# Antibody Fv edits against a bacterial arsenate reductase

The binder covered a largely helical surface of bacterial arsenate reductase, where a hydrophobic patch was bordered by polar residues and charged loops.

Target sequence: MTDRLYGIKNCDTVKKARKWLEAKGQQVTFVDFREQELSQDTLKAWVERIGWEAVLNKRSTSFRALDDADKQDIDSAKAISLMLANPTLIKRPVLTRGQDVMTGFKEADYQAWFGL

Starting Fv: VH: DVQLQESGPSLVKPSQTLSLTCSVTGDPKKIDYLSWIRKFPGNRLEYMGYVKGNGDTYYNPSLKSRISITRDTSKNQYYLDLNSVTTEDTATYYCANRNGDYWGQGTLVTVSA VL: DIVLTQSPATLSVTPGNSVSLSCRASQSLFYLLHWYQQKSHESPRLLIKFPFRPESGIPSRFSGSGSGTDFTLSINSVETEDFGMYFCQQVNWFRSTFGGGTKLEIK

Folding the sequences together gives this model.
């Protein structure tokens, strides 16, 4: 199975994750959201696997720019719609292996993921 | 609240560059993406592209070779440059946030010799 | 490109009657469609996002429905202030396109 790292290349957290992966000799395929549109089915699968709260970045400037009505009563369908309409609402990076997925970058989580 | 206002020339000659400014007043944090949209005679709307606060851009492929969207965060201004215009670029030009909640009043630009 | 086809091009209605405006997409959009109103000499006004979610201040007579490729804007009991152009917009990923519009006019 191929590990994939999704994000935006010049995002600080994505840069940190990529530097860590290089330093630890881990091979991943990087997928830049600006170059490759994420399919609806892929995002739905992530939300089904780890829940929309783990995927939607409520701390982002993009989320703060939303109207109050958009921020209320969020469920999986609404979260998916918001993120598909504005990919910068997705927590970055996203690390996948087959159906396994996690969002964000924490060294401890990455160490566990790669068995280090 | 946020207010957007377009400014620039109302008449441009063919082959020149059309340059417009969108000025933002109020809360600039509500403008995550600044988009340019134009409305042709006959009421057809065309999404031209956007710039995000960090400088990231998207351009409609039909315009990609001619369009540039930039911003100056210190002035809360956004700019549209459209190169090598023809009479087919005559339209009312709007700036708007990408969510579509805030629109400028629009400015008619006529391309004519 | 995703093509949005709006029908009818023109819809004549007597105030008080109800109407439905159609937007059909060339490929599935999930729920990634918005509706706008534009009156003469005004900027577009966002009415409904993600076909079911009216913007703040939009009268309750406006409602949206649909998903995938077929979307409908409904206006119950049209008022004289509702006449104008109506556009659908798709917002998938970093892209956006508009439909050709429906003109709502007095019968």
């Amino acid at each position: 199975m191929t590990d994939r790292l999704y994000g935006i290349k010049n995002c600080d957290t994505v840069k940190k994750a990529r530097k860590w992966l290089e330093a630890k000799g881990q091979q991943v395929t990087f997928v830049d959201f600006r170059e490759q549109e994420l399919s609806q089915d892929t995002l739905k699968a992530w939300v089904e696997r780890i829940g929309w709260e783990a995927v939607l970045n409520k701390r982002s400037t993009s989320f703060r720019a939303l109207d109050d009505a958009d921020k209320q009563d969020i469920d999986s369908a609404k979260a998916i719609s918001l993120m598909l309409a504005n990919p910068t609402l997705i927590k970055r990076p996203v690390l996948t292996r087959g159906q396994d997925v996690m969002t964000g970058f924490k060294e401890a989580d990455y160490q566990a993921w790669f068995g280090l | 609240d946020v207010q957007l206002q377009e400014s620039g020339p109302s008449l441009v000659k063919p082959s020149q560059t059309l340059s417009l400014t969108c000025s933002v007043t109020g809360d600039p944090k509500k403008i995550d993406y600044l988009s340019w949209i134009r409305k042709f005679p006959g009421n057809r709307l065309e999404y031209m592209g956007y710039v995000k606060g960090n400088g990231d851009t998207y351009y409609n492929p039909s315009l990609k070779s001619r369009i540039s969207i930039t911003r100056d965060t210190s002035k809360n201004q956004y700019y549209l440059d459209l190169n090598s215009v023809t009479t087919e670029d005559t339209a009312t030009y709007y700036c708007a946030n990408r969510n579509g909640d805030y629109w400028g009043q629009g400015t008619l630009v006529t391309v004519s010799a | 490109d995703i093509v949005l086809t709006q029908s009818p091009a023109t819809l004549s209605v007597t105030p008080g009657n109800s109407v439905s405006l159609s937007c059909r997409a060339s490929q599935s959009l999930f729920y990634l469609l918005h509706w706008y109103q534009q009156k003469s000499h005004e900027s577009p006004r966002l009415l409904i996002k993600f076909p079911f979610r009216p913007e703040s201040g939009i009268p309750s007579r406006f409602s949206g429905s649909g998903s995938g490729t077929d979307f409908t804007l409904s206006i119950n009991s049209v008022e004289t202030e509702d006449f104008g152009m109506y556009f659908c917009q798709q917002v998938n990923w970093f892209r956006s396109t508009f439909g050709g519009g429906t003109k709502l006019e007095i019968k």

All structures and binding effects described here were computed, not measured. Numbering is sequential along each chain rather than by an antibody scheme. Binder residues are marked heavy or light, and all others belong to the target. Each mutant was made from and compared with the parent, the best design at that point, which changed only where stated.

## The charged rim and flanking loops

The first mutant changed light arginine 53 to lysine and light arginine 95 to glutamate. The former had rested against the like-charged Lys78, and the latter had formed a salt bridge with Glu37. This mutant was expected to bind far less tightly than the parent. No reliable pose emerged, but an acid facing Glu37 could have turned attraction into repulsion.

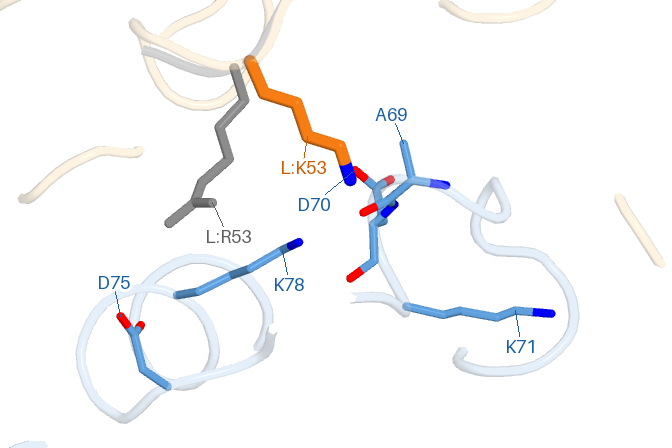
Light arginine 53 to lysine, overlaid on the parent's pose near Asp70 and Lys78, with the old side chain gray, the new orange and target residues blue. In every panel, a dashed line is a polar contact in that particular model; some don't hold up in repeat predictions, and the text doesn't count them.

Heavy asparagine 99 to serine was paired with light tyrosine 31 to phenylalanine. The asparagine had grazed Ala65 and Leu66, and the tyrosine Ser81. With these swaps, the Fv ended up a much weaker predicted binder. It could not be placed with confidence, which such faint original contacts did not explain.

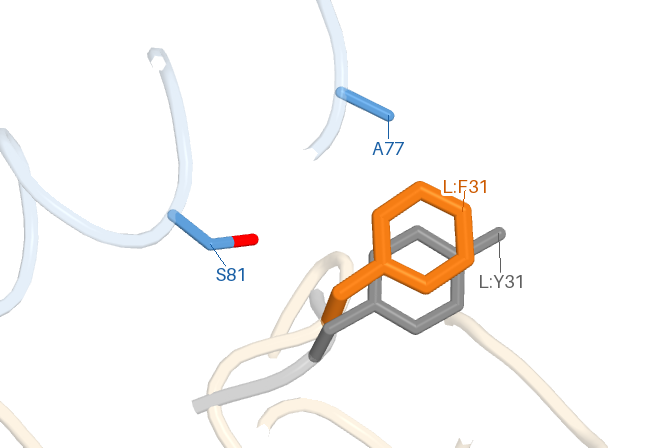
Light tyrosine 31 to phenylalanine, with Ala77 and Ser81.

Next came heavy aspartate 32 to leucine and light phenylalanine 30 to glycine. The aspartate had hydrogen-bonded to Ser62 and Asn86, while the ring had packed against Gln40, Lys44, Ile80 and Leu84. In the prediction, this mutant greatly underperformed the parent. Its pose was uncertain, and losing either the polar anchor or the ring could have been responsible.

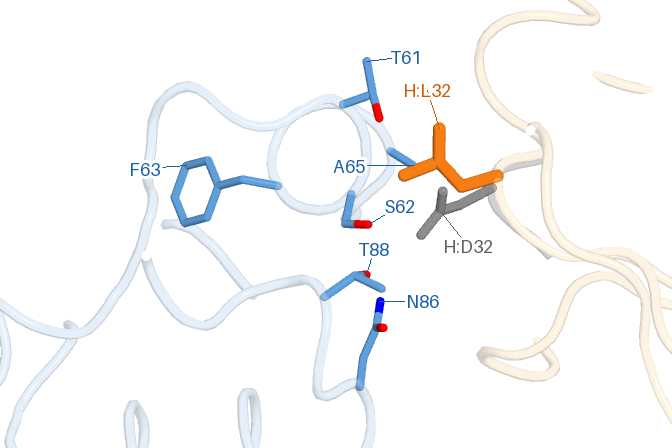
Heavy aspartate 32 to leucine, overlaid on the parent's pose near Ser62, Ala65 and Asn86.

## Light CDR3 and the edge from Phe33 to Gln40

Heavy asparagine 54 to aspartate, at a position without lasting contact, accompanied light phenylalanine 94 to arginine, which replaced a ring lying against Phe33, Arg34 and Pro87. When both were introduced, the modelled complex was much tighter, and this mutant became the parent. Light Arg94 lay along Arg34 and hydrogen-bonded to its backbone, despite their like charges. Heavy Asp54 made no steady contact, though its charge may have suited the Arg34 neighbourhood. Neither edit was tested alone.

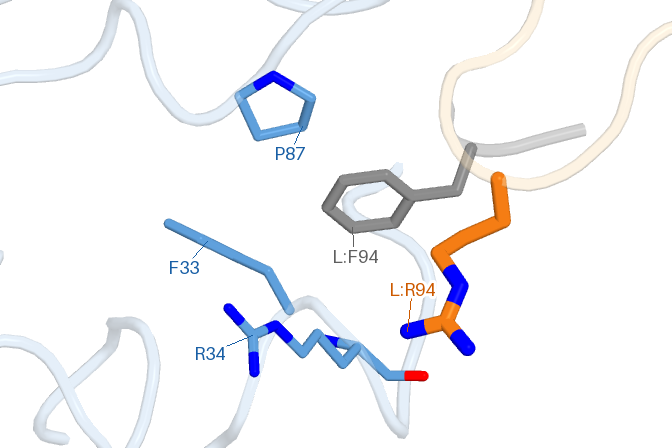
Light phenylalanine 94 to arginine, with Phe33, Arg34 and Pro87.

Light glutamate 55 to methionine was combined with light asparagine 92 to tyrosine. The glutamate had sat near the like-charged Asp67, and the asparagine by then only brushed Glu37. Predicted binding went up, and both edits were carried forward. Light Tyr92 packed against Glu37, Gln40 and Leu84 and hydrogen-bonded to Gln40, while the methionine presumably relieved repulsion. Salt bridges also appeared from light Arg53 to Asp67 and from heavy Asp54 to Arg34.

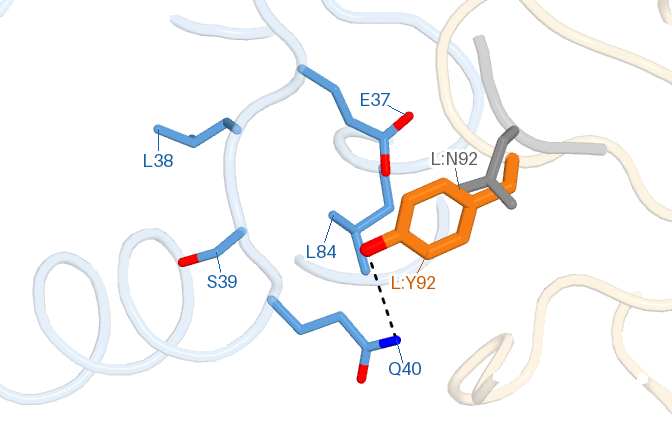
Light asparagine 92 to tyrosine, with Glu37, Gln40 and Leu84.

Heavy tyrosine 33 to leucine replaced a hydrogen-bond partner of Asn86, and light tyrosine 92 to phenylalanine removed the hydroxyl from the ring beside Gln40. The mutant was predicted to hold the target far less tightly. The leucine scarcely reached Asn86, and the phenylalanine retained only Leu84. Both hydrogen bonds were gone, suggesting that hydrophobic bulk alone was insufficient at one or both sites.

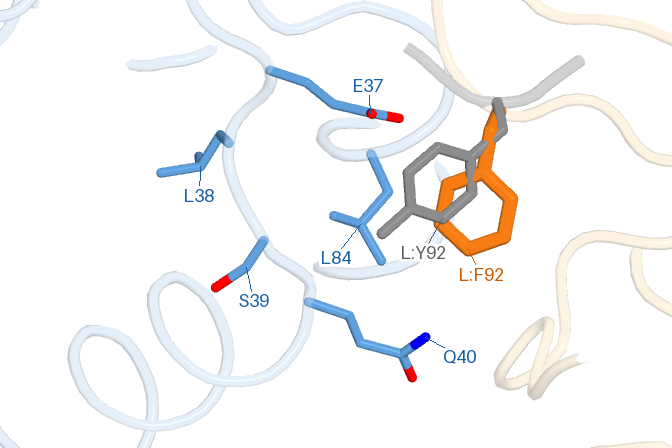
Light tyrosine 92 to phenylalanine, with Glu37, Gln40 and Leu84.

## The Ser62 site and the central helix

Heavy aspartate 32 to asparagine neutralised a residue that hydrogen-bonded to Ser62 and packed against it and Ala65. This swap left a weaker binder in the model. The hydrogen bond survived, but heavy Asp54 lost its salt bridge to Arg34, so the charge may have helped position the heavy-chain loops.

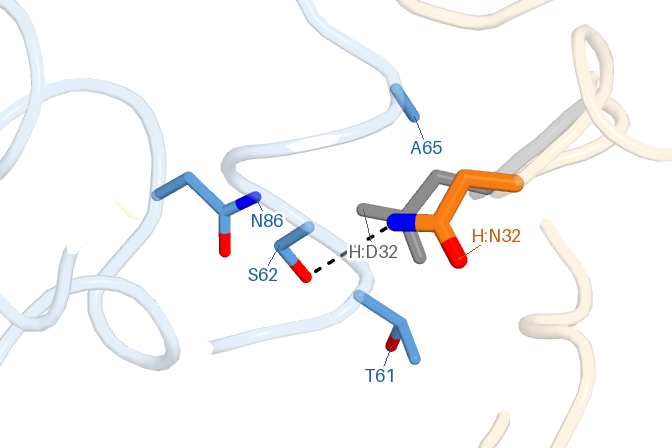
Heavy aspartate 32 to asparagine, with Ser62, Ala65 and Asn86.

Light leucine 32 to phenylalanine was made with light arginine 94 to tyrosine. The leucine had nestled against Ser81, Leu84 and Ala85, and the arginine had bonded to the Arg34 backbone. The mutant fell far short of the parent in computed binding and had no dependable pose. A ring may have crowded the helix, or the backbone bond may have been missed.

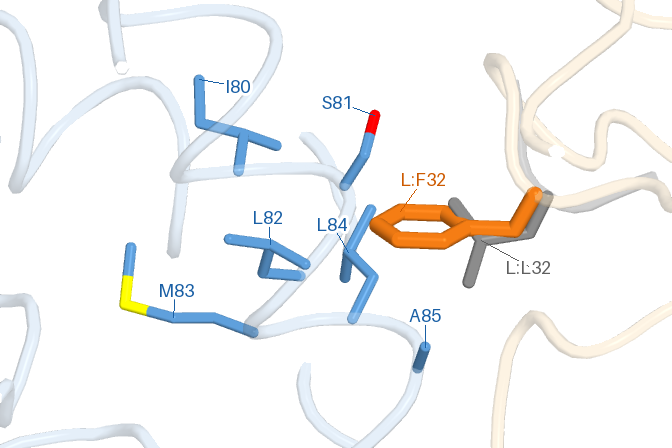
Light leucine 32 to phenylalanine, overlaid on the parent's pose near Ser81, Leu84 and Ala85.

## The acidic patch at Asp67 and Asp70

Light arginine 53 to tryptophan replaced a residue that now bridged Asp67 and Asp70, while light valine 91 to histidine altered one skimming Leu84 and Ala85. With both introduced, the predicted complex was weaker. The tryptophan merely grazed Lys78 and the histidine remained peripheral, making the lost salt bridges the likelier cause.

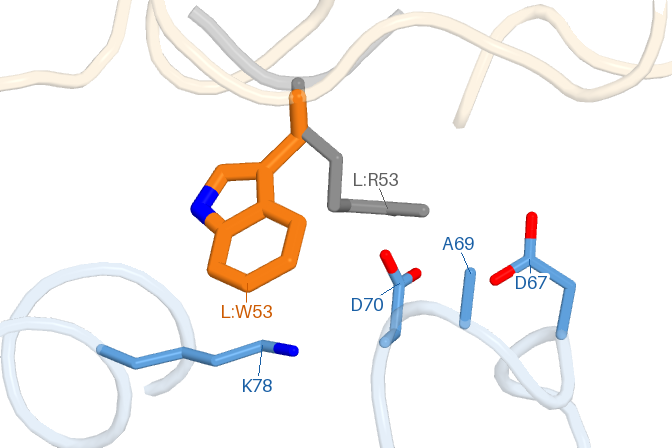
Light arginine 53 to tryptophan, with Asp67, Asp70 and Lys78.

Heavy asparagine 99 to leucine, at the fringe near Ala65 and Leu66, was joined by light lysine 49 to histidine, at a framework residue that also bridged both aspartates. Computed binding dropped sharply. The histidine made only a hydrogen bond to Asp70, the leucine hardly met the aspartates, and light Trp93 lost its packing against Phe33, Leu38 and Leu84. A shorter, mostly neutral histidine probably suited this acidic patch poorly.

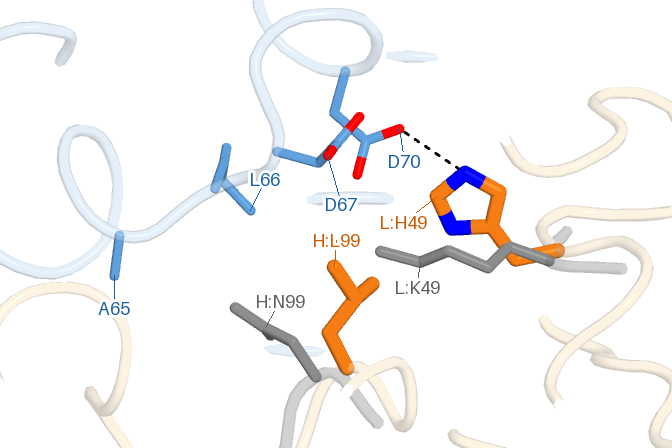
Light lysine 49 to histidine and heavy asparagine 99 to leucine, with Ala65, Leu66, Asp67 and Asp70.

## The helix around Leu84 and its margins

Heavy tyrosine 33 to glutamate was paired with light phenylalanine 30 to alanine. The tyrosine had packed against and bonded to Asn86, and the phenylalanine had covered Lys44, Ile80, Ser81 and Leu84. Much looser binding was expected for this mutant. The glutamate kept the hydrogen bond without the packing, and the alanine only brushed Gln40, so the loss of aromatic surface was the likely cost.

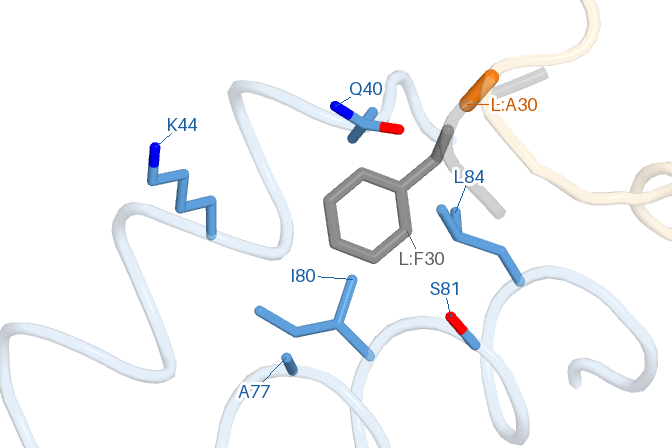
Light phenylalanine 30 to alanine, with Gln40, Lys44, Ile80, Ser81 and Leu84.

Light valine 91 to asparagine was made alone, at a residue in marginal contact with Leu84 and Ala85. The swap gave a stronger predicted binder, which became the parent. The asparagine was equally marginal, light Phe30 gained Ala77, and heavy Arg98 lost a hydrogen bond to the Ala85 backbone. These shifts did not clearly explain the gain.

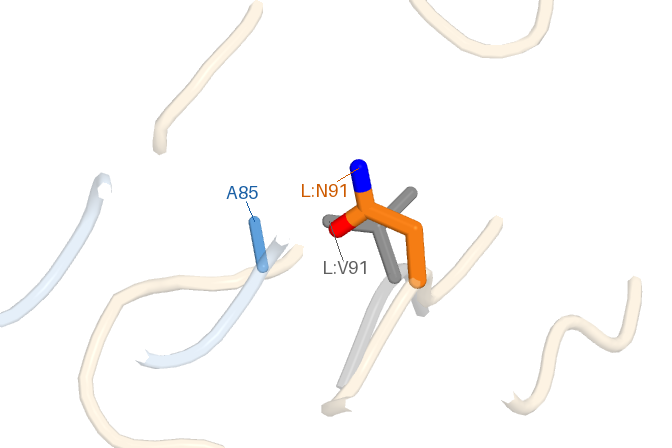
Light valine 91 to asparagine, with Ala85.

Heavy aspartate 32 to serine, at the Ser62 contact, came with light leucine 29 to asparagine, which changed a residue just reaching Gln40. The mutant underperformed the parent in the model. The serine made no hydrogen bond to Ser62, and the asparagine stayed peripheral. Every replacement of heavy Asp32 had now accompanied a predicted loss, suggesting a preference for the carboxylate.

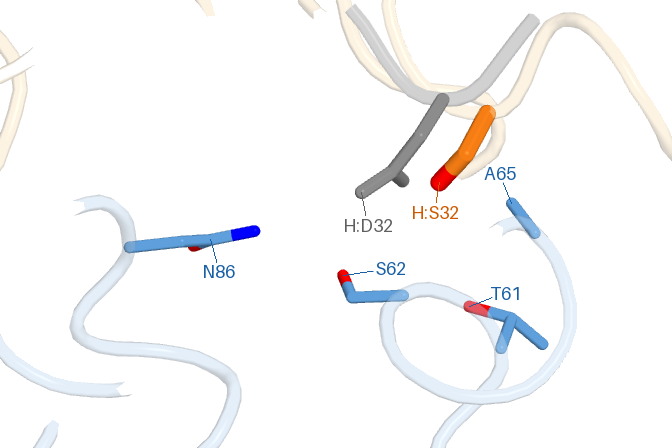
Heavy aspartate 32 to serine, with Thr61, Ser62 and Ala65.

Light phenylalanine 30 to serine removed the ring spanning Lys44, Ala77, Ile80, Ser81 and Leu84. With this single edit, the modelled complex was weaker. Only glancing contacts remained, and light Ser28 lost a hydrogen bond to Gln40. As with glycine and alanine, a small residue apparently left this surface uncovered.

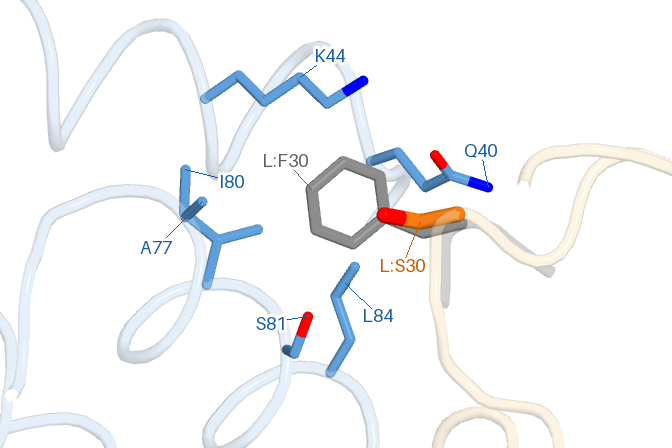
Light phenylalanine 30 to serine, with Lys44, Ala77, Ile80, Ser81 and Leu84.

## Heavy CDR3 and the Ala65–Asn86 region

Heavy asparagine 99 to valine changed the residue brushing Ala65 and Leu66. Predicted binding stayed about level. The valine made no lasting contact, suggesting that the asparagine had contributed little.

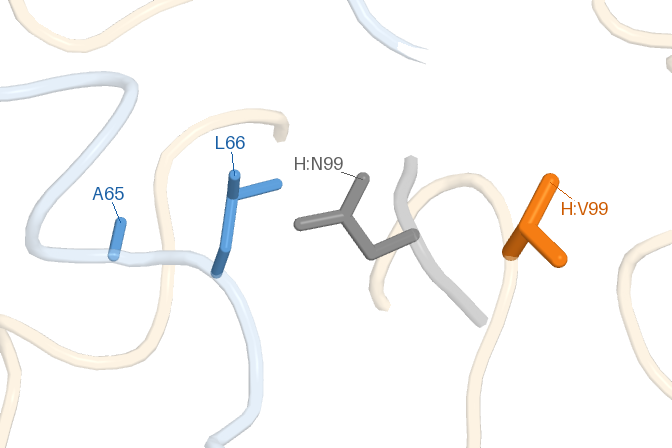
Heavy asparagine 99 to valine, with Ala65 and Leu66.

Heavy tyrosine 33 to histidine, at the Asn86 contact, was combined with light leucine 32 to serine, which shortened the side chain against Ser81, Leu84 and Ala85. The mutant was expected to bind far less tightly, and no trustworthy pose was obtained. Both replacements were smaller and may have sacrificed packing, although their effects could not be separated.

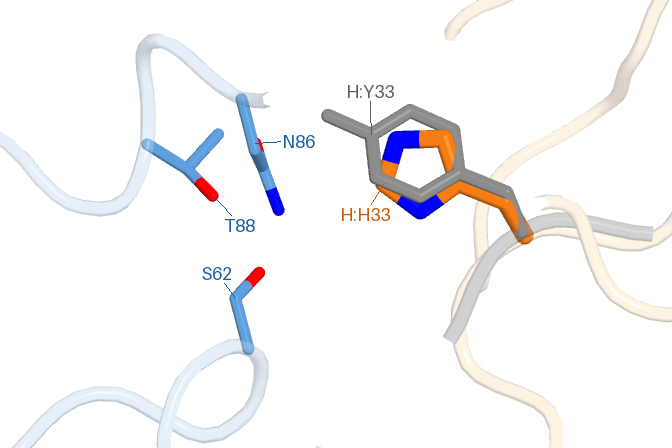
Heavy tyrosine 33 to histidine, overlaid on the parent's pose near Ser62, Asn86 and Thr88.

Heavy asparagine 99 to threonine again altered the faint contact with Ala65 and Leu66. After the swap, computed binding was much like the parent's. Threonine, like valine, had no steady partner, consistent with a position tolerant of these small branched residues.

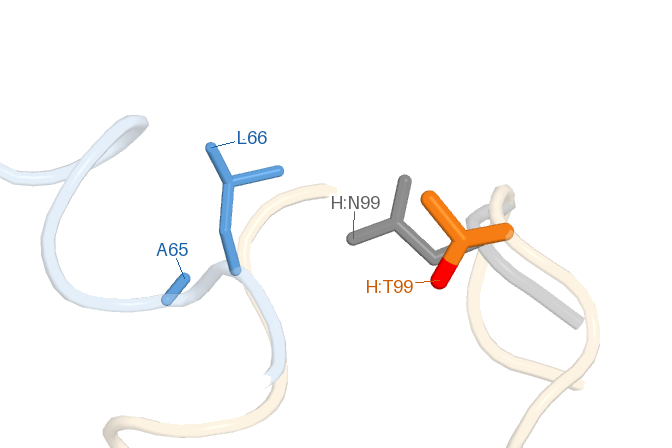
Heavy asparagine 99 to threonine, with Ala65 and Leu66.

## The complete interface

The best design carried heavy Asp54 and light Met55, Asn91, Tyr92 and Arg94. It had a confidently modelled interface and was predicted to bind far better than the starting Fv.

Final Fv: VH: DVQLQESGPSLVKPSQTLSLTCSVTGDPKKIDYLSWIRKFPGNRLEYMGYVKGDGDTYYNPSLKSRISITRDTSKNQYYLDLNSVTTEDTATYYCANRNGDYWGQGTLVTVSA VL: DIVLTQSPATLSVTPGNSVSLSCRASQSLFYLLHWYQQKSHESPRLLIKFPFRPMSGIPSRFSGSGSGTDFTLSINSVETEDFGMYFCQQNYWRRSTFGGGTKLEIK

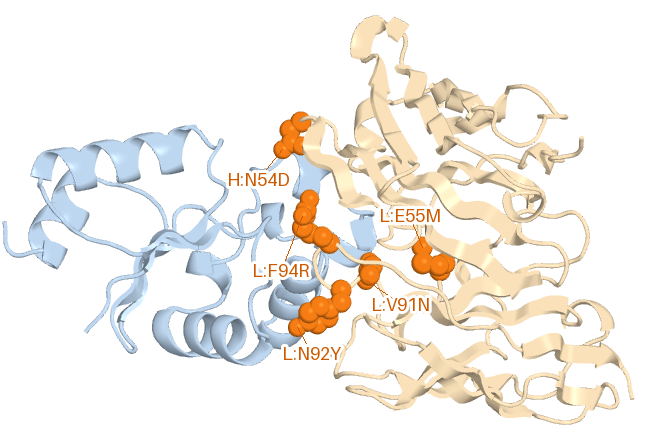
The whole final complex, with the target pale blue, the binder pale orange and side chains differing from the start as orange spheres.

The predictions favored large hydrophobic side chains around Leu84: a ring at light 30, leucine at light 32, and the unedited light Trp93, which reached Phe33, Leu38, Pro87 and Ile90. At the margins they favored tyrosines able to both pack and hydrogen-bond, at light 92 for Gln40 and heavy 33 for Asn86, together with heavy Asp32 for Ser62. Asparagine was preferred to valine at light 91, for unclear reasons.

Around the rim, the models favored basic light Lys49 and Arg53 facing Asp67 and Asp70, a neutral residue at light 55, and light Arg95 facing Glu37. Arg34 was met by heavy Asp54 and Asp56, with light Arg94 bonding to its backbone. The predictions argued against shrinking light Phe30, replacing heavy Asp32, stripping the tyrosine hydroxyls or breaking the salt bridges, although only the first two were tested with single edits.